# Fitting a nanobody to a DUF721 domain-containing protein

A phenylalanine projecting from a helix marked the centre of the site on the target, a DUF721 domain-containing protein from Gammaproteobacteria. The binder was a nanobody (VHH). All structures and outcomes described here were computed predictions, untested at the bench.

Target sequence: MQDKTKGNPRNFKVGSNLSDLFEKAKEHNHLNALIKAEFSDQFKGLNLCFLGSQSATLLAKNSSIAFRAEKQKKQLLSLIKKIDGLTNIKSISIKVDKKN

Starting nanobody: QVQLQESGGGLVQAGGSLRLSCAASGRTISDLVLGWFRQAPGTEREFVAAIDGSDGSTYYADSVKGRFTISIDKAKNTVYLQMNSLKPEDTAVYYCAAVELTKNYPYGLYWGQGTQVTVSS

Predicted complex (target, then binder):
């Protein structure tokens, strides 16, 4: 049992694998860079913010970018599926950056 | 975008103490996991310590346990590394790092520019 002053019962936030968290974040940055390299200028302002087993969520810098991306989801999906390791993605969600 | 600015590095004698600071901007540290890494010439960047800004949980590399303490000041949006009982082996460039999370998914990794710590025998 880990000797921590405050444990989280779910333990998957940052638990005993904090170095693994940094490695996962590094992999995420790499994938986001590859995805953005597949995007054209019209998709600027989109960033990968969540990757599930068969889904990806993109974060749009503003509502204008989100609206455009929603209209072109099919194209965005085809671009993402070109990336090795992401060929199994079946759906995309678009969210607006709500930085408060 | 998270920006990180380290400070507090310098030259110190073996057995001495030093406190590093890393000021974060662009996100509140309550939404981040923050950490310190270090790199000596000719070696790989090595994990030192980390803190979850949301709940204050800390984690340390075995080589620094009992000597180093990581902490945060939420009002200043700053993470600290208190380094005590310093050894020449602790000589390195120390880097602040931050990870953004959404529902436990780490989706952003940011690095500071580094600050030199030199421990003389």
């Amino acid at each position: 049992m880990q000797d921590k002053t405050k444990g989280n019962p779910r333990n998957f936030k940052v638990g005993s694998n904090l170095s693994d968290l940094f490695e996962k974040a590094k992999e995420h940055n790499h994938l986001n860079a590859l995805i953005k390299a597949e995007f054209s200028d019209q998709f600027k302002g989109l960033n990968l913010c969540f990757l599930g087993s068969q889904s990806a969520t993109l974060l749009a810098k503003n509502s204008s970018i989100a609206f455009r991306a929603e209209k072109q989801k099919k194209q965005l999906l085809s671009l993402i599926k070109k990336i090795d390791g992401l060929t199994n993605i079946k759906s995309i969600s678009i969210k607006v950056d709500k930085k408060n | 975008q998270v920006q990180l600015q380290e400070s507090g590095g310098g030259l110190v004698q073996a057995g001495g103490s030093l406190r590093l600071s890393c000021a974060a901007s662009g996100r509140t540290i309550s939404d981040l996991v923050l950490g310190w890494f270090r790199q000596a010439p000719g070696t790989e960047r090595e994990f030192v310590a980390a803190i979850d800004g949301s709940d204050g949980s800390t984690y340390y590399a075995d080589s620094v346990k009992g000597r180093f303490t990581i902490s945060i000041d939420k009002a200043k949006n700053t993470v600290y590394l208190q380094m005590n009982s310093l050894k020449p082996e602790d000589t390195a460039v120390y880097y602040c790092a931050a990870v953004e999370l959404t529902k436990n998914y780490p989706y952003g990794l940011y690095w500071g520019q580094g600050t030199q710590v030199t421990v003389s025998s």

Residues are numbered sequentially along each chain, without an antibody numbering scheme. The phenylalanine, target F22, lay against nanobody V33, F37, A97, V99 and L109. CDR2 covered nearby target L18, while CDR3 followed the helix past A25 and H28 to a strand bearing C49 and F50. Each mutant was made from, and compared with, the best design so far, called the incumbent.

## 1. Y105W

In CDR3, Y105 hydrogen-bonded to target H28 and packed against H28, C49, F50 and L51. The tryptophan mutant ranked worse and could not be placed reliably on the target. The larger ring, which lacks a hydroxyl, may have fitted poorly between helix and strand.

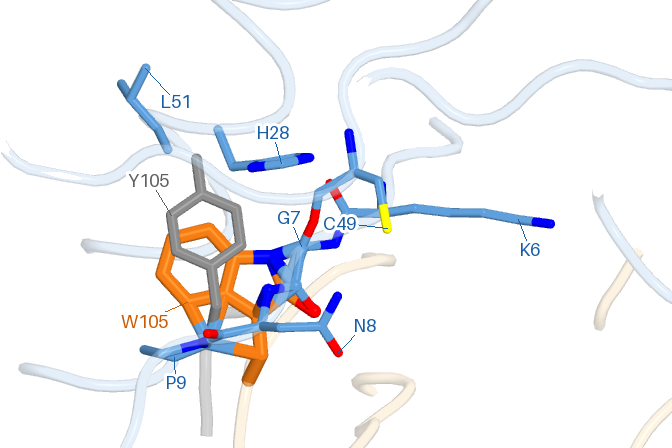
Y105W near target H28, C49 and L51, with the old side chain in gray, the new one in orange and target residues in blue. These views use one predicted model apiece and draw its polar contacts as dashes; some don't hold up in repeat predictions, and the text doesn't count them.

## 2. G26N+P106T

G26 in CDR1 had no consistent target contact, whereas P106 in CDR3 rested on target K24 and A25. Together the edits were predicted to weaken binding. No dependable pose emerged, and the effect of a more polar residue at 106 could not be separated from that of losing a flexible glycine.

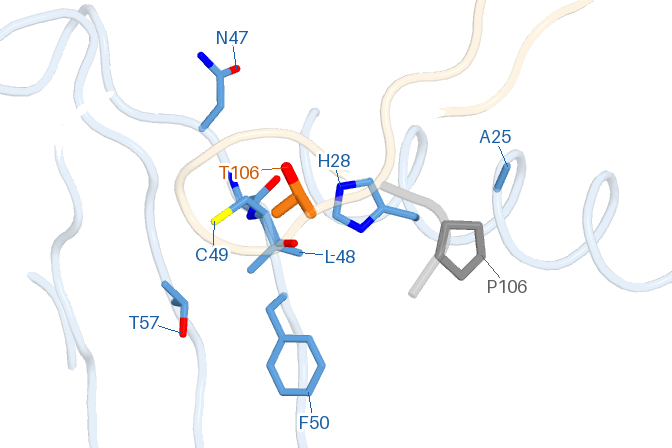
P106T laid onto the incumbent's pose, near target A25, H28 and C49.

## 3. Y59K

Y59 in CDR2 lay against target L18. With lysine there, the ranking was essentially unchanged, and the incumbent stayed. K59 also touched L18, suggesting that its hydrocarbon stem could do the work of the ring.

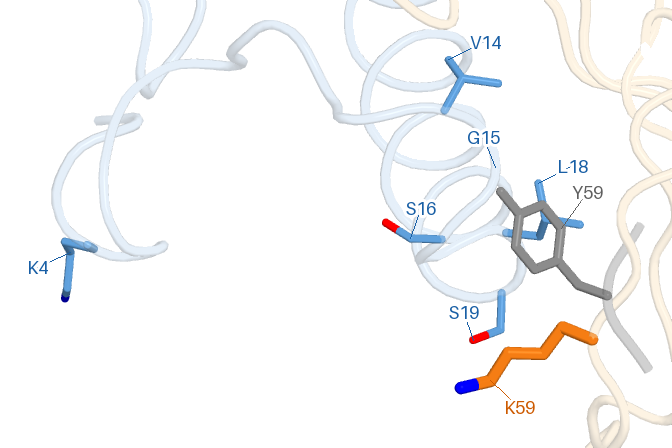
Y59K beside target S16, L18 and S19.

## 4. N104Q

N104 in CDR3 only grazed target R10 and F12. Lengthening it to glutamine gave a mutant that ranked worse. Its placement was uncertain, and the faint original contacts did not explain the loss.

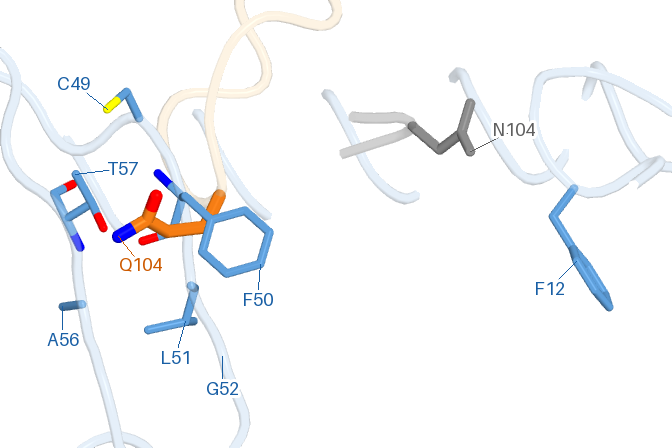
N104Q laid onto the incumbent's pose, near target F12, C49 and F50.

## 5. D55I+Y105F

D55 in CDR2 had no regular partner, while Y105 bridged target H28 and the segment from C49 to L51. The pair was predicted to weaken binding and yielded no reliable pose. Phenylalanine lacks the hydroxyl for a side-chain bond to H28, but putting a hydrophobic residue at 55 could also have been responsible.

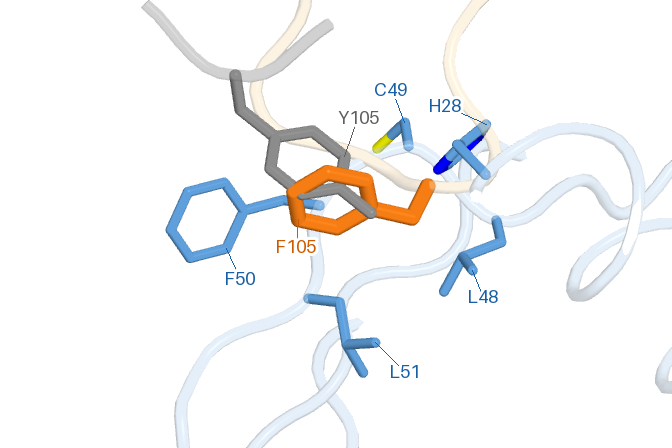
Y105F laid onto the incumbent's pose, near target H28, C49 and F50.

## 6. Y59N

Asparagine replaced the CDR2 tyrosine that covered target L18. This mutant ranked better and became the incumbent.

In a shifted pose, N59 touched target N17 and L18 and hydrogen-bonded to the L18 backbone. Nanobody N104 also gained a backbone-to-backbone hydrogen bond with target F12. Tyrosine and lysine had offered only packing, so a short amide able to meet the target's main chain probably suited this spot.

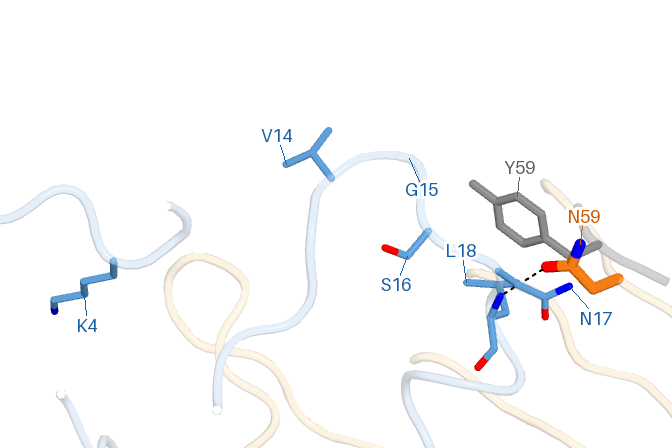
Y59N beside target S16, N17 and L18.

## 7. A50E

The methyl group of A50, in CDR2, sat against target L18. Glutamate was predicted to weaken binding greatly, and no credible pose was found. A larger, charged side chain probably crowded the leucine and lost its surrounding water without finding a partner.

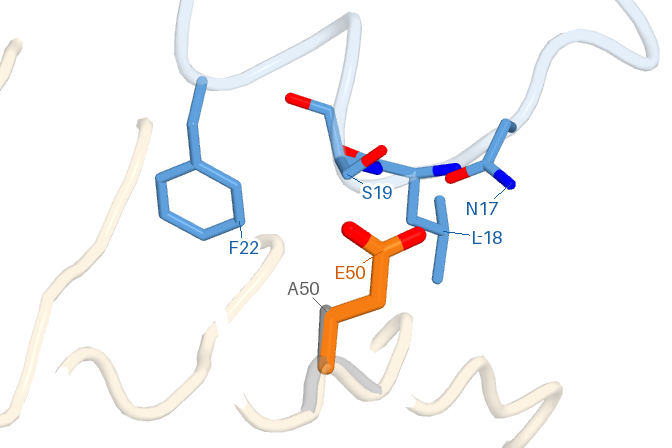
A50E laid onto the incumbent's pose, near target L18, S19 and F22.

## 8. S54Y+V99I

S54 in CDR2 made no lasting contact, and V99 in CDR3 lay on target L21, F22 and A25. The double mutant ranked better, so both edits joined Y59N in the incumbent.

Y54 spread across target R10, N11, F12 and K13, while I99 kept the valine's partners. As the pose moved, nanobody D31 bonded to the R10 backbone, and nanobody D52 formed a salt bridge with R10 and touched target L18. The hydrogen bonds gained in mutant 6 were lost. The new aromatic surface, fuller packing at 99, or both may have helped.

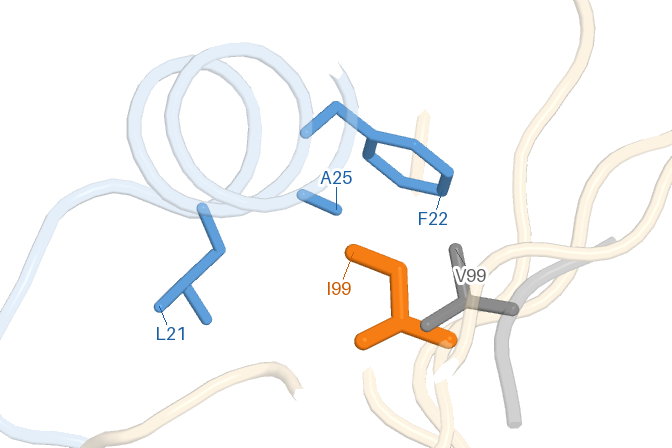
V99I against target L21, F22 and A25.

## 9. Y105E

Y105 now hydrogen-bonded to the target L51 backbone as well as to H28, and retained its earlier packing. Glutamate in its place ranked worse. E105 touched only target F50, suggesting that a flexible carboxylate could replace neither the ring's surface nor its hydrogen bonding.

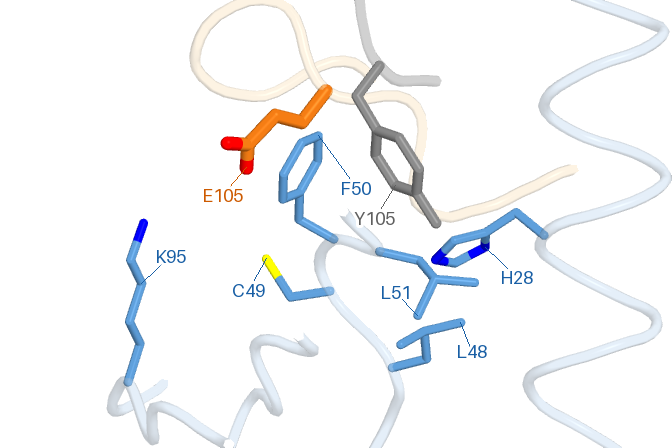
Y105E among target H28, F50, L51 and K95.

## 10. K103R

K103 in CDR3 just brushed target F12. Arginine left predicted binding about the same and was not kept. R103 packed against F12, and the backbone of nanobody N104 bonded to target K24, but these added contacts brought no evident benefit.

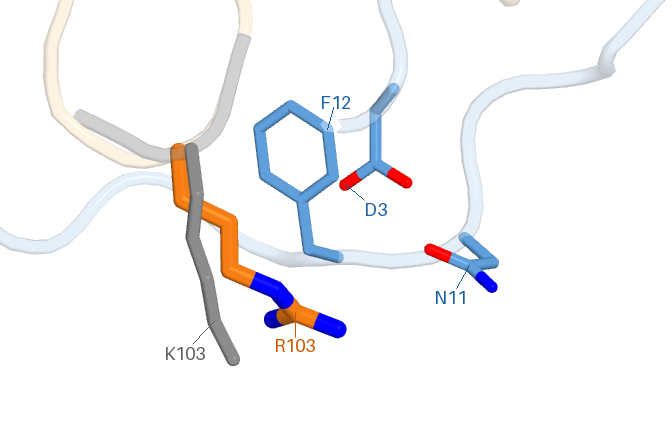
K103R near target D3, N11 and F12.

## 11. I99P

Nanobody I99 covered target L21, F22 and A25. The proline mutant ranked far worse. P99 no longer reached A25, and despite some gains elsewhere, the bond from nanobody D31 to target R10 disappeared. Proline lacks a backbone NH and restricts the chain, so it may have distorted the base of CDR3, where valine and isoleucine had both fitted.

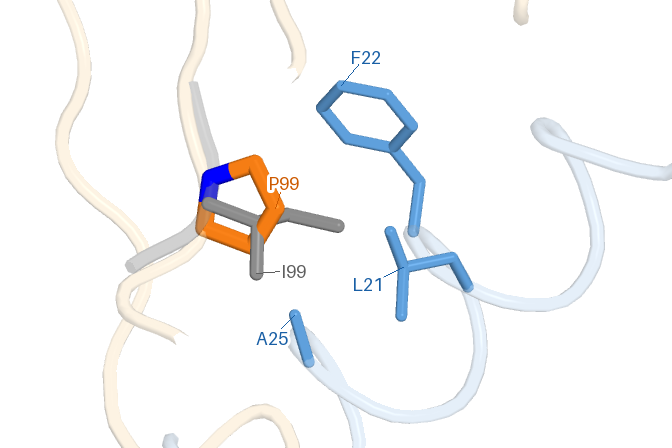
I99P against target L21, F22 and A25.

## 12. Y54F+T102D

Nanobody Y54 lay along target R10 to K13, and T102 in CDR3 touched target M1. Changing both was predicted to weaken binding.

In the altered pose, F54 met target N8 and R10, and D102 scarcely reached target P9. Hydrogen bonds from nanobody D31, N59 and Y105 to target R10, S19 and H28, respectively, were lost. Either the missing hydroxyl or the new charge could have caused the rearrangement.

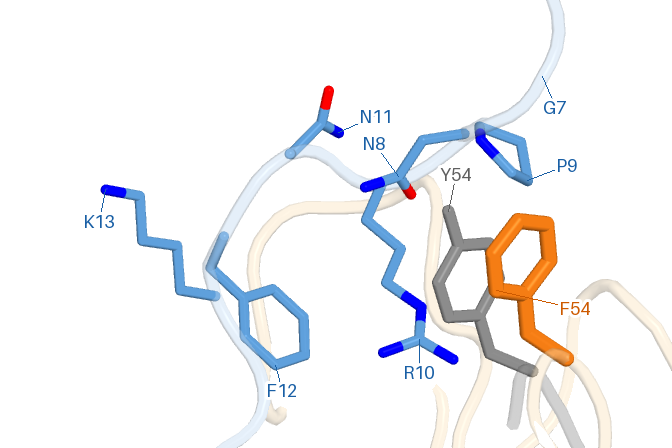
Y54F beside the target segment from G7 to K13.

## 13. P106D

Nanobody P106, resting on target K24 and A25, was changed to aspartate. The result ranked far worse and had no trustworthy pose. Although a nearby lysine might seem to invite an acid, this position probably needed nonpolar surface against the alanine and the lysine's stem.

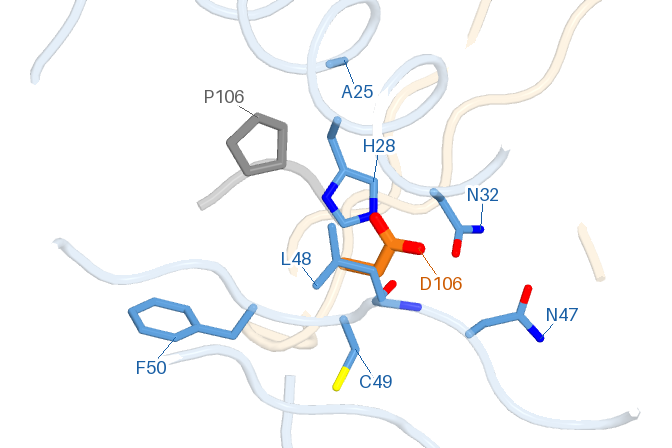
P106D laid onto the incumbent's pose, near target A25, H28 and C49.

## 14. L109T

L109, late in CDR3, packed against target F22, A25, K26 and N29. Threonine was predicted to weaken binding sharply. The pose shifted, and T109 made only a hydrogen bond to N29. That polar contact apparently could not repay the loss of leucine's hydrophobic cover on the helix.

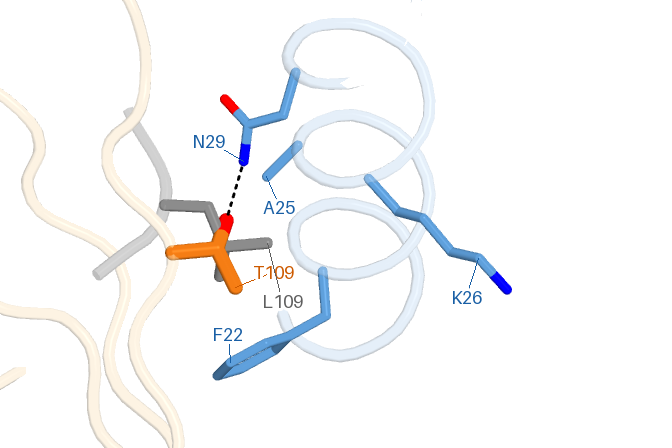
L109T beside target F22, A25, K26 and N29.

## 15. N59Y

Nanobody N59 now touched target L18 and hydrogen-bonded to the backbone and side chain of target S19. Restoring the original tyrosine gave a mutant that ranked far worse and could not be positioned with confidence. The reversal supported the reading of mutant 6: a compact amide seemed to suit this end of the helix, even after its bonding partner had changed.

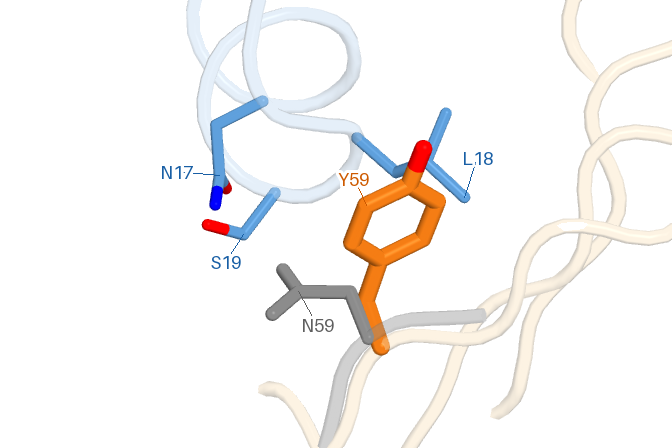
N59Y laid onto the incumbent's pose, near target N17, L18 and S19.

## 16. Y105L+Y107W

In CDR3, Y105 linked target H28 to the C49 to L51 segment, while Y107 touched C49 and bonded to H28 through its own backbone. The combination ranked worse.

The pose changed, leaving L105 in only glancing contact with target C49 and L59, and W107 on target K24, A25 and H28. Removing Y105 was a plausible cause, given mutants 1 and 9, but neither edit was tested alone.

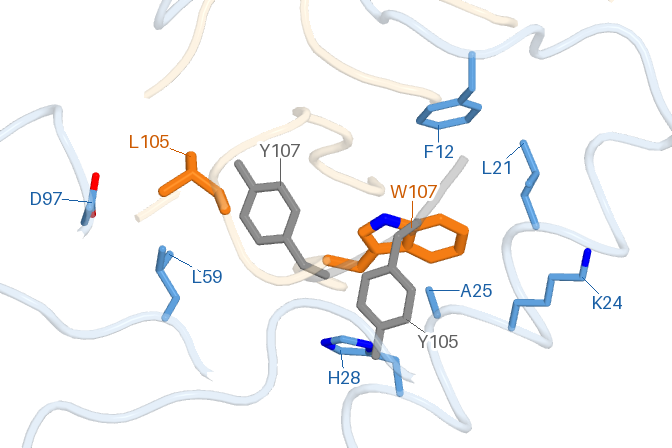
Y105L+Y107W near target K24, A25, H28 and L59, with the old binder laid onto the new pose.

## 17. P106I

Isoleucine replaced the CDR3 proline that sat on target K24 and A25. The edit was predicted to strengthen binding and was carried forward.

I106 kept those partners, added target F12 and H28, and made a backbone-to-backbone hydrogen bond with target C49. In the shifted pose, the backbones of nanobody S30 and D31 bonded to target R10, while D31 lost its bond to the R10 backbone and Y54 left target R10 and N11. Threonine and aspartate would also have freed a backbone NH, so the larger hydrophobic side chain was the likelier distinction.

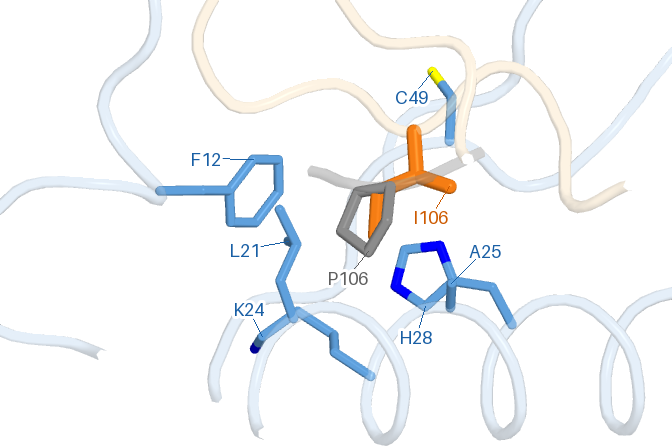
P106I among target F12, K24, A25, H28 and C49, with the old binder laid onto the new pose.

## What the target wanted from a binder

The best design was mutant 17, carrying S54Y+Y59N+V99I+P106I. It ranked far better than the start, although its interface was predicted with only moderate confidence.

Final nanobody: QVQLQESGGGLVQAGGSLRLSCAASGRTISDLVLGWFRQAPGTEREFVAAIDGYDGSTNYADSVKGRFTISIDKAKNTVYLQMNSLKPEDTAVYYCAAIELTKNYIYGLYWGQGTQVTVSS

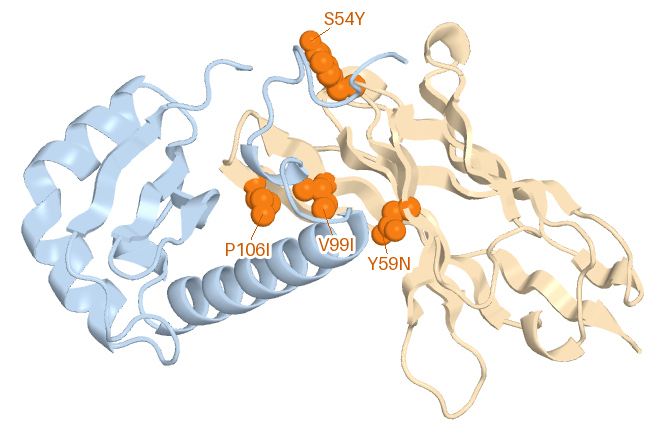
The final complex, with the target in pale blue, the binder in pale orange and the side chains of S54Y+Y59N+V99I+P106I as orange spheres.

The predictions favored a hydrophobic core over target L18, L21, F22 and A25, supplied by nanobody V33, F37, A50, A97, I99, L101, I106 and L109. Among the residues tried, they preferred small alanine at 50 and branched aliphatic side chains at 99, 106 and 109.

At the rim, they favored a short amide at 59, beside target N17 to S19, and tyrosine at 105, against target C49 and F50, although its hydrogen bond to H28 was absent from the final pose. Tyrosine at 54, never tested alone, ended up along target G7 to P9. Nearby, nanobody D52 and D55 formed salt bridges with target R10 and K13, respectively.

The predictions argued against acidic residues at 50, 105 or 106, proline at 99, tryptophan at 105, a return to tyrosine at 59, and trading the leucine at 109 for a small polar side chain.